# Designing a helical minibinder for a class I SAM-dependent methyltransferase

This site on a class I SAM-dependent methyltransferase from Bacillota posed a mixed chemical problem: a binder had to cover aromatic and aliphatic side chains while accommodating the charged groups among them. The starting design was a 69-residue minibinder with two helices.

Target: MQKEKSIYELLSIVDNIEGWLSNYEQFILLHLPGLVDHLSGSIIEIGSYKGKSTIALALGSLQISSKKRPIYAIDPFVVPPFHYFKENIEMHGLENMIIPIKKHSEEAYNDCPESIAAIFIDGNHNYDHVKQDIINYSPKVVKGGLLAFHDYSNYFPGVYKAVEELCNNENFKYIALYDSLLIVRKN

Starting binder: MEDDEEDEFFNLLIEFLELLKEIIEKLNEAIARARRKGKTLTEEEIEEFFKENEEILKEALKRLRKKGK

Computed backbone of the complex, before any changes:
């Protein structure tokens, strides 16, 4: 195991990977695995692309979380191709912390562990696709588990609408927003 | 009894989430202040900022972890 890195060093690694995350969003993703240390279940990402958010979650799990759970990274890895993701993962030695599932999310939910402690949803922003991800994955989220939605804003009405419908259910409560990254807790 | 412990855990979680936001807001304010003076923060200044906040974050996370069992 490599020497423990500072928070600045971890954020610098994430910031240097191509992708769209503000420093607010990078900071919360880095801490998300530790926030669910008290819970059983897995850590899942939908929409891995080149691995920026995946690496943020993996570094947080390895360096900050007490449980050091692997990240299940769901992406078909077609656009962009898998080798971009793989190269970034290997550059930072995270092969053993990341389990890629090379499928669309609607096909992958049976390939994931049955229980979810935290899930980051950043796939297709179309309303129907966001809603389908919620339908397929939110039942697996354990009581007290966290759902993180990227691009929760007026600029992405499909994400906004699907999440608003989820939170009409008393079992799901908005608890924090970091730029466009919304954290929802399952009660 | 269980409701009281859940309320306490939830309050600690909210406090931790607000702490994360406040730390980044302070950093962004420092960057903006420097920019208004025609300067940029050095890597050393940003690293020191995070060092100053790491112990508070570690302690807050430890409390959250302990309350959650």
């Amino acid at each position: 195991m490599q020497k423990e890195k500072s928070i600045y060093e971890l954020l610098s690694i994430v910031d240097n990977i191509e992708g769209w995350l503000s420093n607010y969003e990078q900071f919360i993703l880095l801490h998300l695995p530790g926030l669910v240390d008290h819970l059983s279940g897995s850590i899942i990402e939908i929409g891995s692309y080149k691995g920026k958010s995946t690496i943020a979650l993996a570094l947080g799990s390895l360096q900050i979380s007490s449980k050091k759970r692997p990240i299940y990274a769901i992406d078909p890895f077609v656009v962009p191709p898998f080798h971009y993701f793989k190269e970034n993962i290997e550059m930072h030695g995270l092969e053993n912390m990341i389990i890629p599932i090379k499928k669309h999310s609607e096909e992958a939910y049976n390939d994931c562990p049955e229980s979810i402690a935290a899930i980051f949803i950043d796939g297709n922003h179309n309303y129907d696709h966001v809603k389908q991800d919620i339908i397929n994955y939110s039942p697996k989220v354990v009581k007290g588990g966290l759902l993180a939605f990227h691009d929760y804003s007026n600029y992405f009405p499909g994400v906004y609408k699907a999440v608003e419908e989820l939170c009409n259910n008393e079992n799901f409560k908005y608890i924090a927003l970091y730029d466009s990254l919304l954290i929802v807790r399952k009660n | 009894m269980e409701d009281d412990e859940e309320d306490e855990f939830f309050n600690l979680l909210i406090e931790f989430l607000e702490l994360l936001k406040e730390i980044i807001e302070k950093l962004n304010e420092a960057i903006a202040r420097a920019r208004r003076k025609g300067k940029t923060l050095t890597e050393e200044e940003i690293e020191e900022f995070f060092k100053e906040n790491e112990e508070i974050l570690k302690e807050a996370l430890k409390r959250l972890r302990k309350k959650g069992k």

All structures and outcomes here were predicted by computation, and none was checked by experiment. Substitutions always refer to the binder, and each round was built on and compared with the best design so far.

Round 1. L20M+K21N+E47Y+R65N decreased predicted affinity sharply. In helix 2, binder R65 had formed a salt bridge with target D37 and hydrogen bonds to S66 and the I64 backbone; asparagine bonded to target G34 and H38 instead. Binder N21 traded a hydrogen bond to the target's L177 backbone for one to Y24. The other two substitutions kept their partners, so the lost ion pair was one plausible cost.

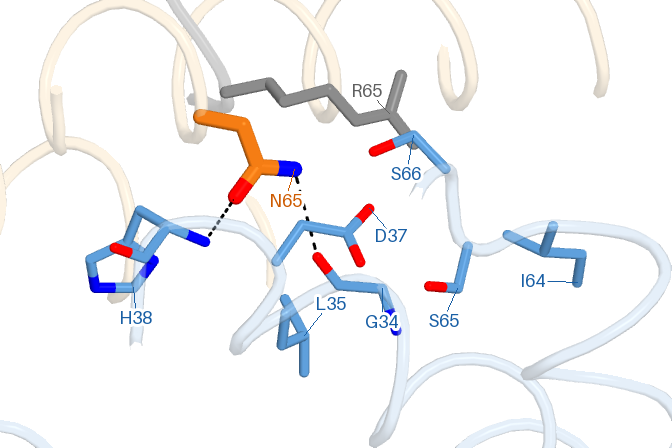
R65N near target G34, D37, H38 and S66, with the old side chain gray, the new one orange and target residues blue. Only one of the repeated predictions is pictured each time, with dashes for its possible hydrogen bonds; the text follows the consensus of the predictions, so the two can differ.

Round 2. With L17Q+I24V+E43W+L57F, the modelled interaction became far weaker, and the binder could not be placed reliably. In helix 1, binder L17 had rested against target I175, A176 and Y178, and binder I24 against target Y24 and F27. Burying a polar amide at position 17 may have been costly.

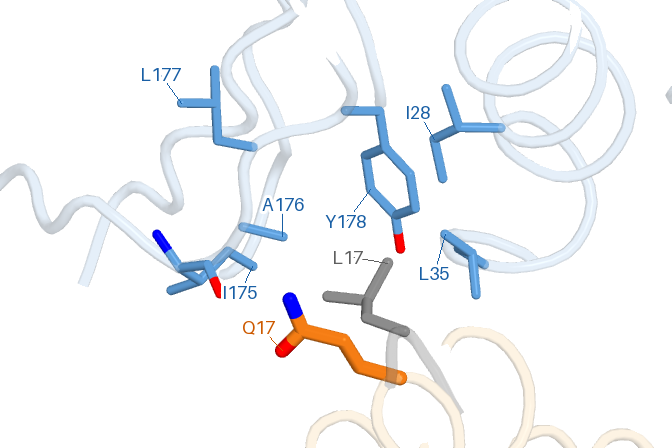
L17Q laid onto the earlier pose, near target I175, A176 and Y178.

Round 3. L17Q+I23L+E25R+F50V was computed to be very unfavorable, leaving no trustworthy complex. The recurrence of L17Q added to the suspicion against it, but valine also removed the binder's F50 ring, which had spanned target I7, Y8, L11 and F27.

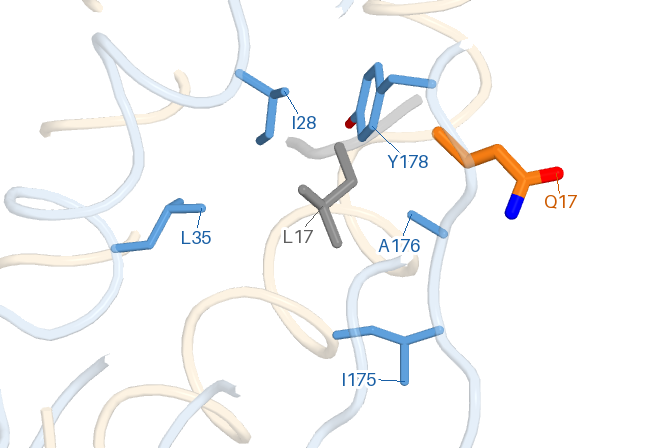
L17Q superimposed on the earlier pose, with target I28, L35, I175 and Y178.

Round 4. E6D+F16Y+E25M+L57S was expected to reduce affinity greatly. The shorter acid at binder position 6 lost the salt bridge to target R185, while tyrosine at 16 kept target L35 but lost H31. Serine at 57 gave up leucine's glancing contacts. Binder L17 also lost its packing against target Y178, suggesting a wider loosening.

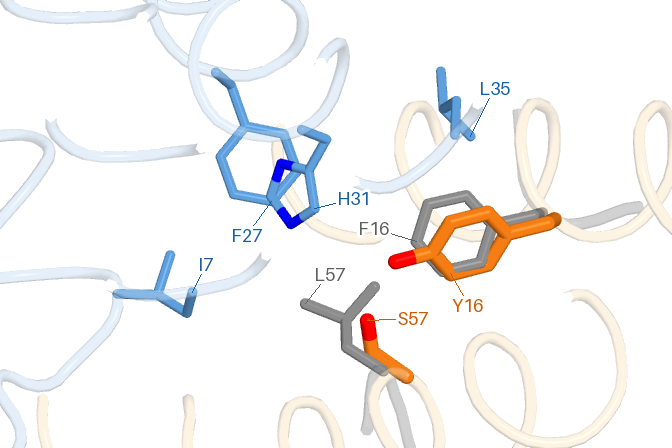
F16Y and L57S with target I7, F27, H31 and L35.

Round 5. After F16Y+L17Y+E54Y, predicted affinity fell steeply and no dependable binding mode emerged. Tyrosines at 16 and 17 added bulk and hydroxyls to a largely nonpolar face, possibly crowding it. The third removed the binder glutamate that had hydrogen-bonded to the backbone of target I7.

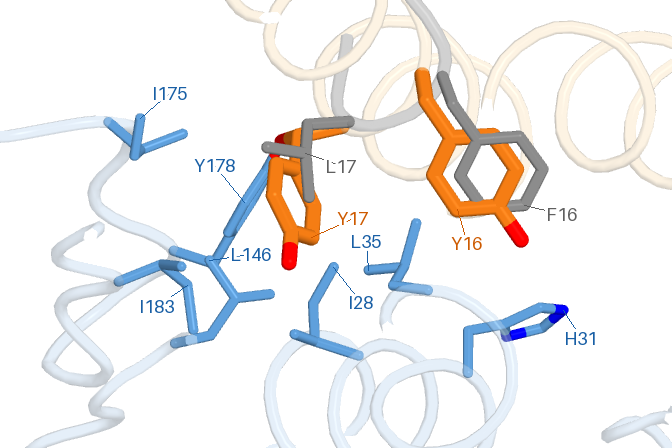
L17Y and F16Y among target I28, H31, L35, I175 and Y178.

Round 6. E6Q+F10E+F50L left predicted affinity about the same, so the starting design stayed. Binder F10 had lain against target K173, I175 and R185; glutamate kept the first two contacts and formed salt bridges with both basic residues. Meanwhile, binder Q6 lost the ion pair with target R185, and binder L50 retained only target Y8. Gains and losses may have cancelled.

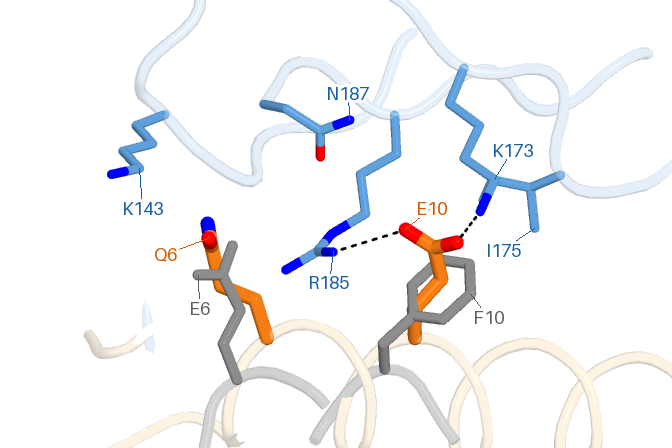
F10E and E6Q beside target K173, I175 and R185.

Round 7. D3E+D4E+E25D increased predicted affinity and became the best design so far. Binder D25 stayed against target Y24 and added a hydrogen bond to it, while binder K21 gained contact with the same tyrosine. A better fit there seemed the likeliest explanation, although positions 3 and 4, which made no lasting target contact, could have helped through glutamate's greater helix propensity.

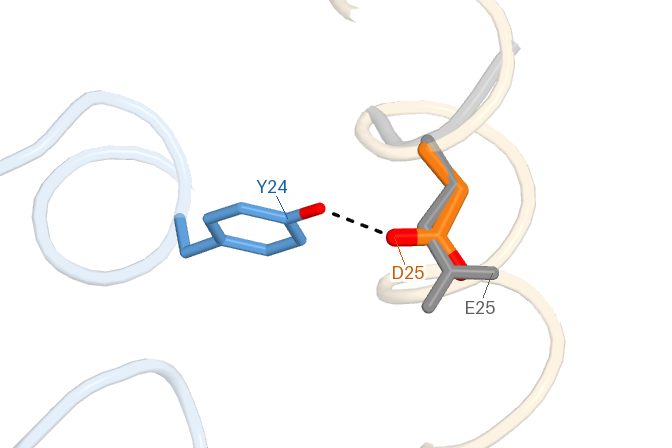
E25D beside target Y24.

Round 8. F10Q+E43W+F50M+E54L weakened the modelled interaction. Binder Q10 hydrogen-bonded to target R185 but lost K173. Methionine at 50 kept only target Y8 of the ring's four partners, and leucine at 54 gave up the hydrogen bond to the target's I7 backbone. A new contact between binder W43 and target E9 apparently did not compensate.

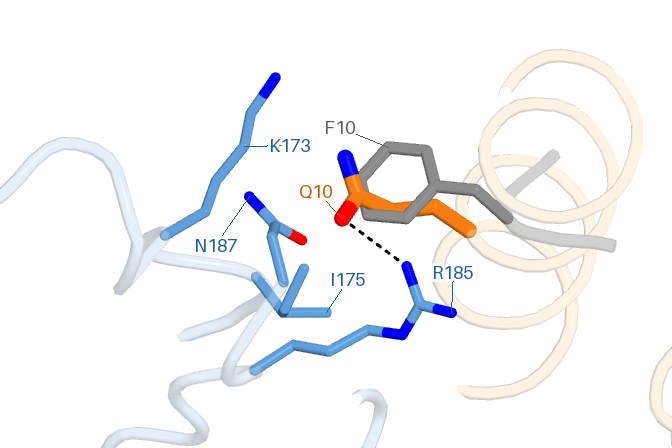
F10Q near target K173, I175 and R185.

Round 9. For I23F+E54S+R65Y+G68T, the computed effect was strongly unfavorable, and the binder's placement was uncertain. The set removed the salt bridge to target D37, shortened the side chain reaching the target's I7 backbone, and enlarged the one against target F27. Any of these could have contributed.

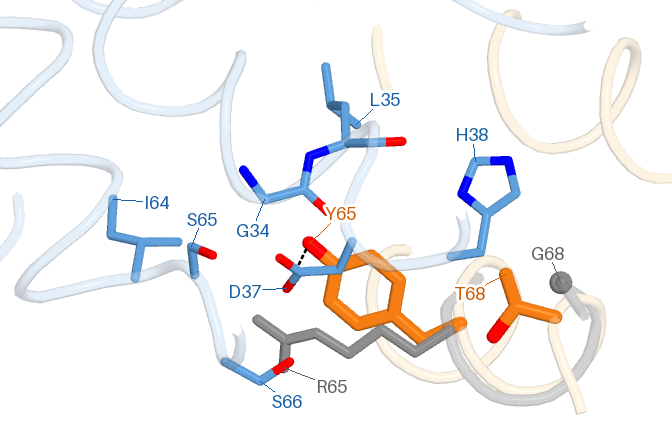
R65Y and G68T near target D37, H38 and I64.

Round 10. I24R+D25L+E43A+E54D brought a large decrease in predicted affinity, with no credible bound arrangement. Binder I24 had nestled against target N23, Y24 and F27, where a long, charged arginine was probably hard to accommodate. Leucine at 25 also could not reproduce aspartate's hydrogen bond to target Y24.

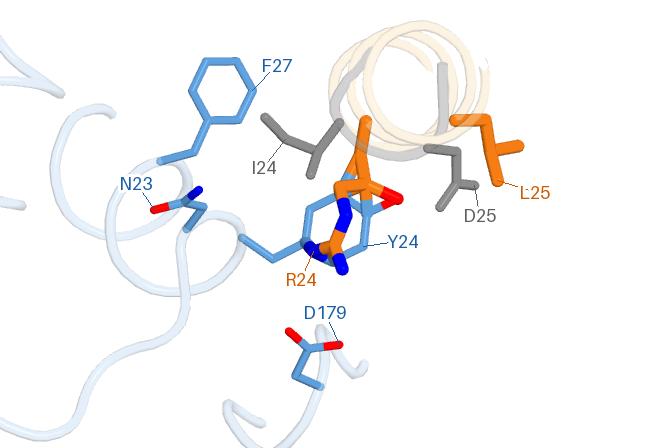
I24R and D25L with target N23, Y24 and F27.

Round 11. F10L+F50I+K58R was expected to reduce affinity. Binder L10 touched only target R185, and binder I50 kept target I7 and Y8 but lost L11 and F27. Arginine at 58 merely grazed target K5. Both aliphatic replacements covered less than the rings had, a likely source of the decline.

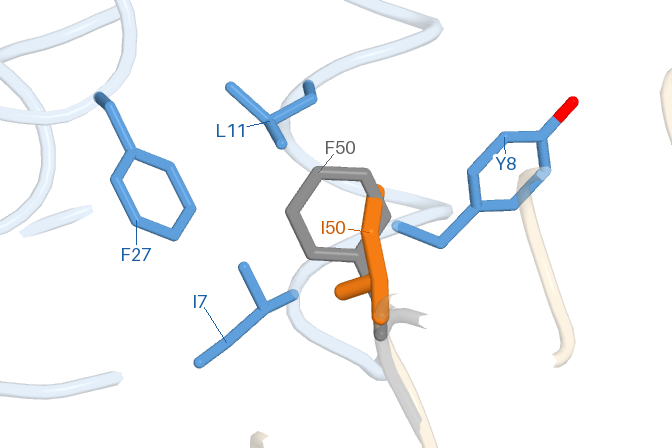
F50I against target I7, Y8, L11 and F27.

Round 12. With I14A+E47I+R65K, the modelled interaction got weaker. Lysine preserved the salt bridge to target D37 and the hydrogen bond to the I64 backbone, and binder I47 still met target Y8. Alanine at 14 lost contact with target I175, but the contacts did not clearly explain the decline.

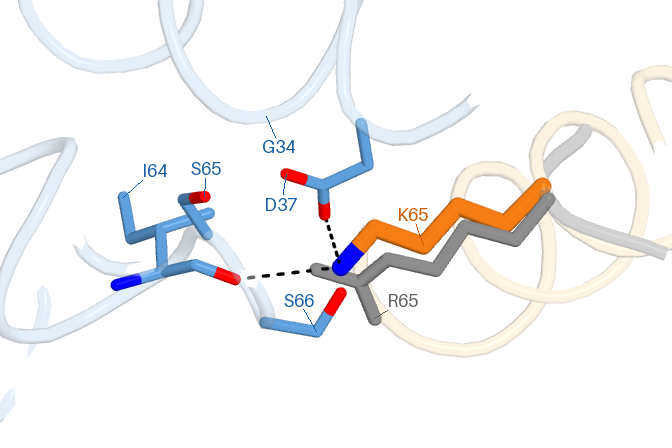
R65K beside target G34, D37 and I64.

Round 13. E18R+L20R+L64F lowered predicted affinity drastically and gave no reliable pose. Binder L20 had sat in the middle of the interface against target F27, I28 and H31. Arginine there would presumably bury a charge without an acidic partner, though its effect was not isolated.

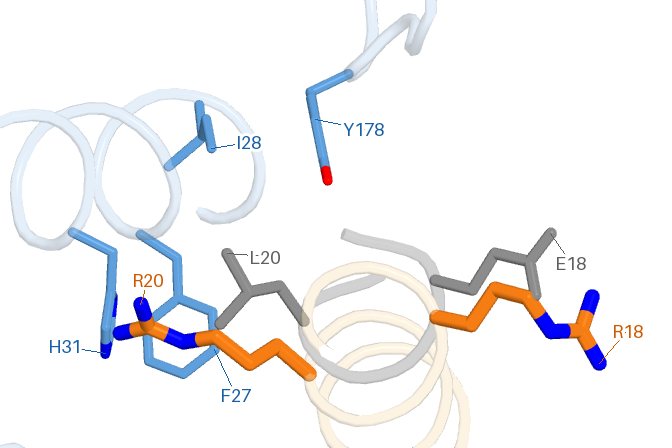
L20R and E18R laid onto the earlier pose, with target F27, I28, H31 and Y178.

Round 14. K21A+K26Q+E47K was computed to be roughly neutral and was not kept. Alanine at 21 still touched target Y24 and Y178, and binder position 26 remained off the interface. Position 47 stayed against target Y8 despite the charge reversal, suggesting that this contact did not need an acid.

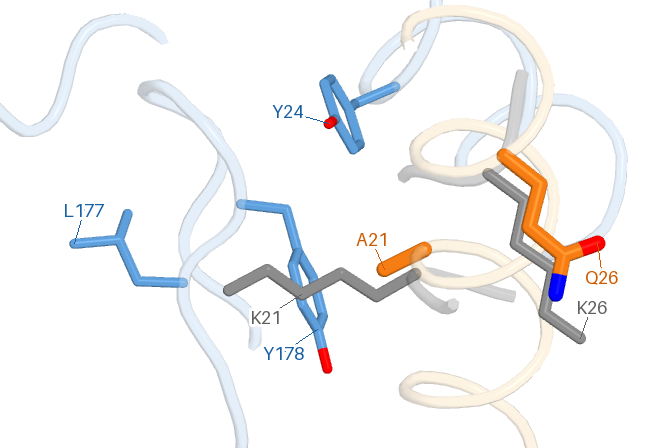
K21A and K26Q with target Y24, L177 and Y178.

Round 15. L20P+K58N+L64D+R65D made the modelled interaction much weaker, and no convincing complex resulted. Proline probably distorted helix 1 where it crossed target F27, I28 and H31. Aspartate at 65 also replaced the partner of target D37 with a like charge.

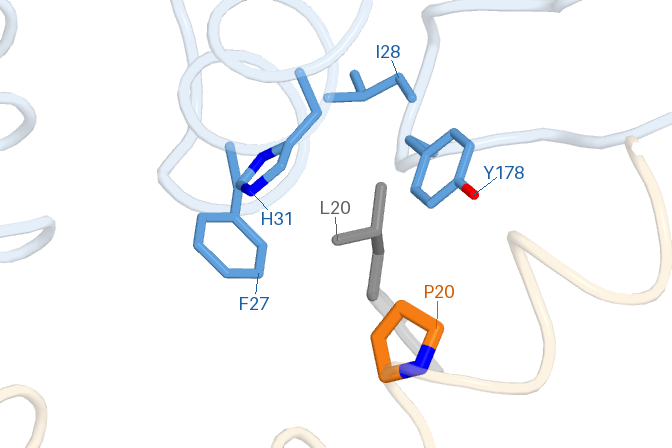
L20P overlaid on the earlier pose, near target F27, I28 and H31.

Round 16. D7K+F10E+T40K+L57V was expected to enhance affinity, and all four substitutions were carried forward. Binder E10 again paired with target K173 and R185, this time with binder E6 and F50 intact, which may explain the difference from round 6. Valine at 57 settled against target H31, which leucine had only brushed. Neither new lysine, in helix 1 or the loop, made a steady target contact. The salt bridges were a plausible cause, but no variant isolated them.

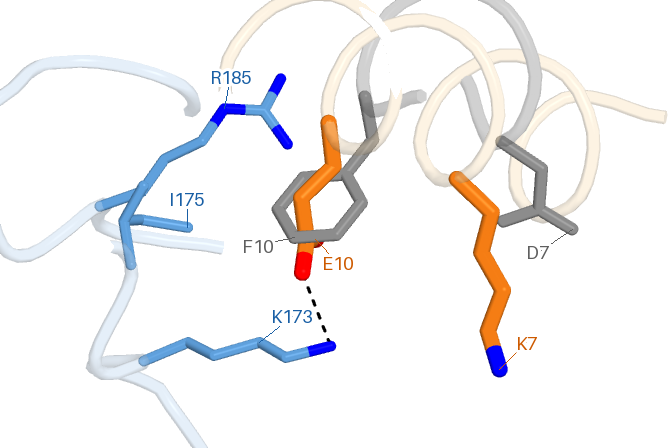
F10E and D7K with target K173, I175 and R185.

Round 17. After E18D+E43D+E47K+K66D, predicted affinity was essentially unchanged. Binder D18 kept the hydrogen bonds to target Y178 but lost its packing there, binder K47 still met target Y8, and positions 43 and 66 remained peripheral. Binder E10 lost its salt bridge to target R185, while binder E2 gained one to target K143.

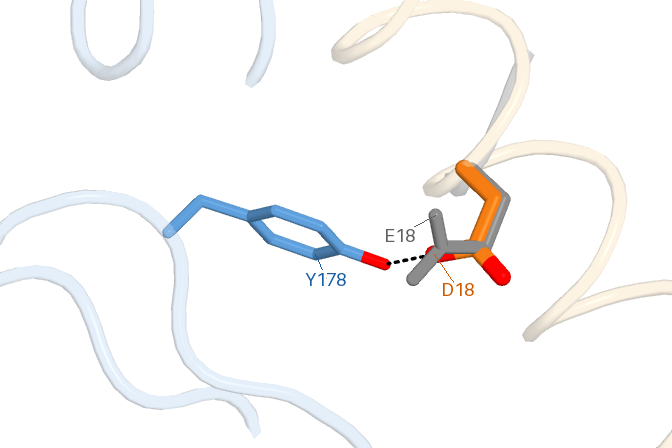
E18D beside target Y178.

Round 18. E18D+E43D+E47K made no appreciable difference to the modelled interaction, and the round 16 design stood. The three residues behaved as in round 17, and binder E10 again lost its pairing with target R185. Since the two variants differed only by K66D, that substitution appeared to matter little.

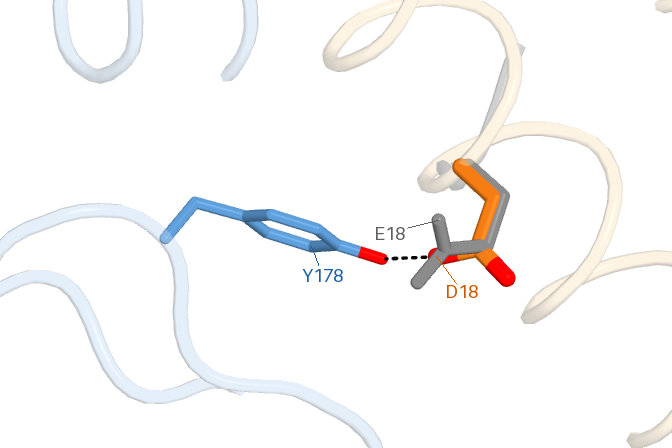
E18D and the target's Y178.

The best design overall came from round 16 and carried D3E+D4E+D7K+F10E+E25D+T40K+L57V.

Final binder: MEEEEEKEFENLLIEFLELLKEIIDKLNEAIARARRKGKKLTEEEIEEFFKENEEIVKEALKRLRKKGK

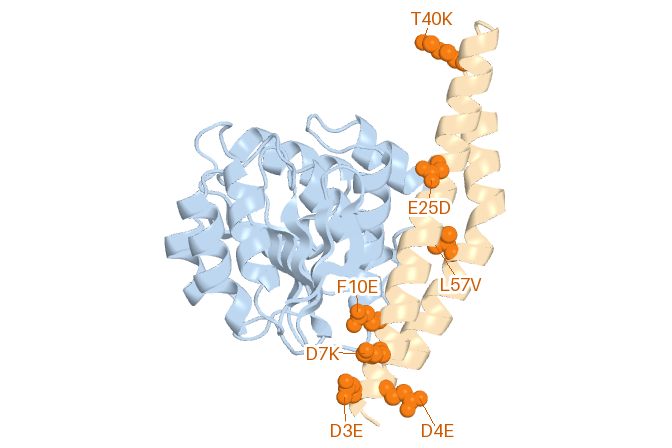
The final complex, with the target pale blue, the binder pale orange and side chains that differ from the start as orange spheres.

Taken together, the predictions favored a nonpolar stripe along binder helix 1, formed by L13, F16, L17, L20, I23 and I24, covering target Y24, F27, I28, H31, L35, I175 and Y178. On helix 2, phenylalanine at 50 reached target I7, Y8, L11 and F27, a span that no replacement was seen to match.

Around that core, the predictions favored matched polar groups: binder glutamates at 6 and 10 for the target's K173 and R185 patch, aspartate at 25 for target Y24, glutamate at 54 for the target's I7 backbone, and arginine at 65 for target D37. Binder position 18 accepted either acid, and 47 and 66 either charge. Sets that put glutamine or tyrosine at 17, tyrosine at 16, arginine at 20 or 24, proline at 20, or a nonbasic residue at 65 were computed to be strongly unfavorable. Those choices looked best avoided, bearing in mind that each was tried only alongside other substitutions.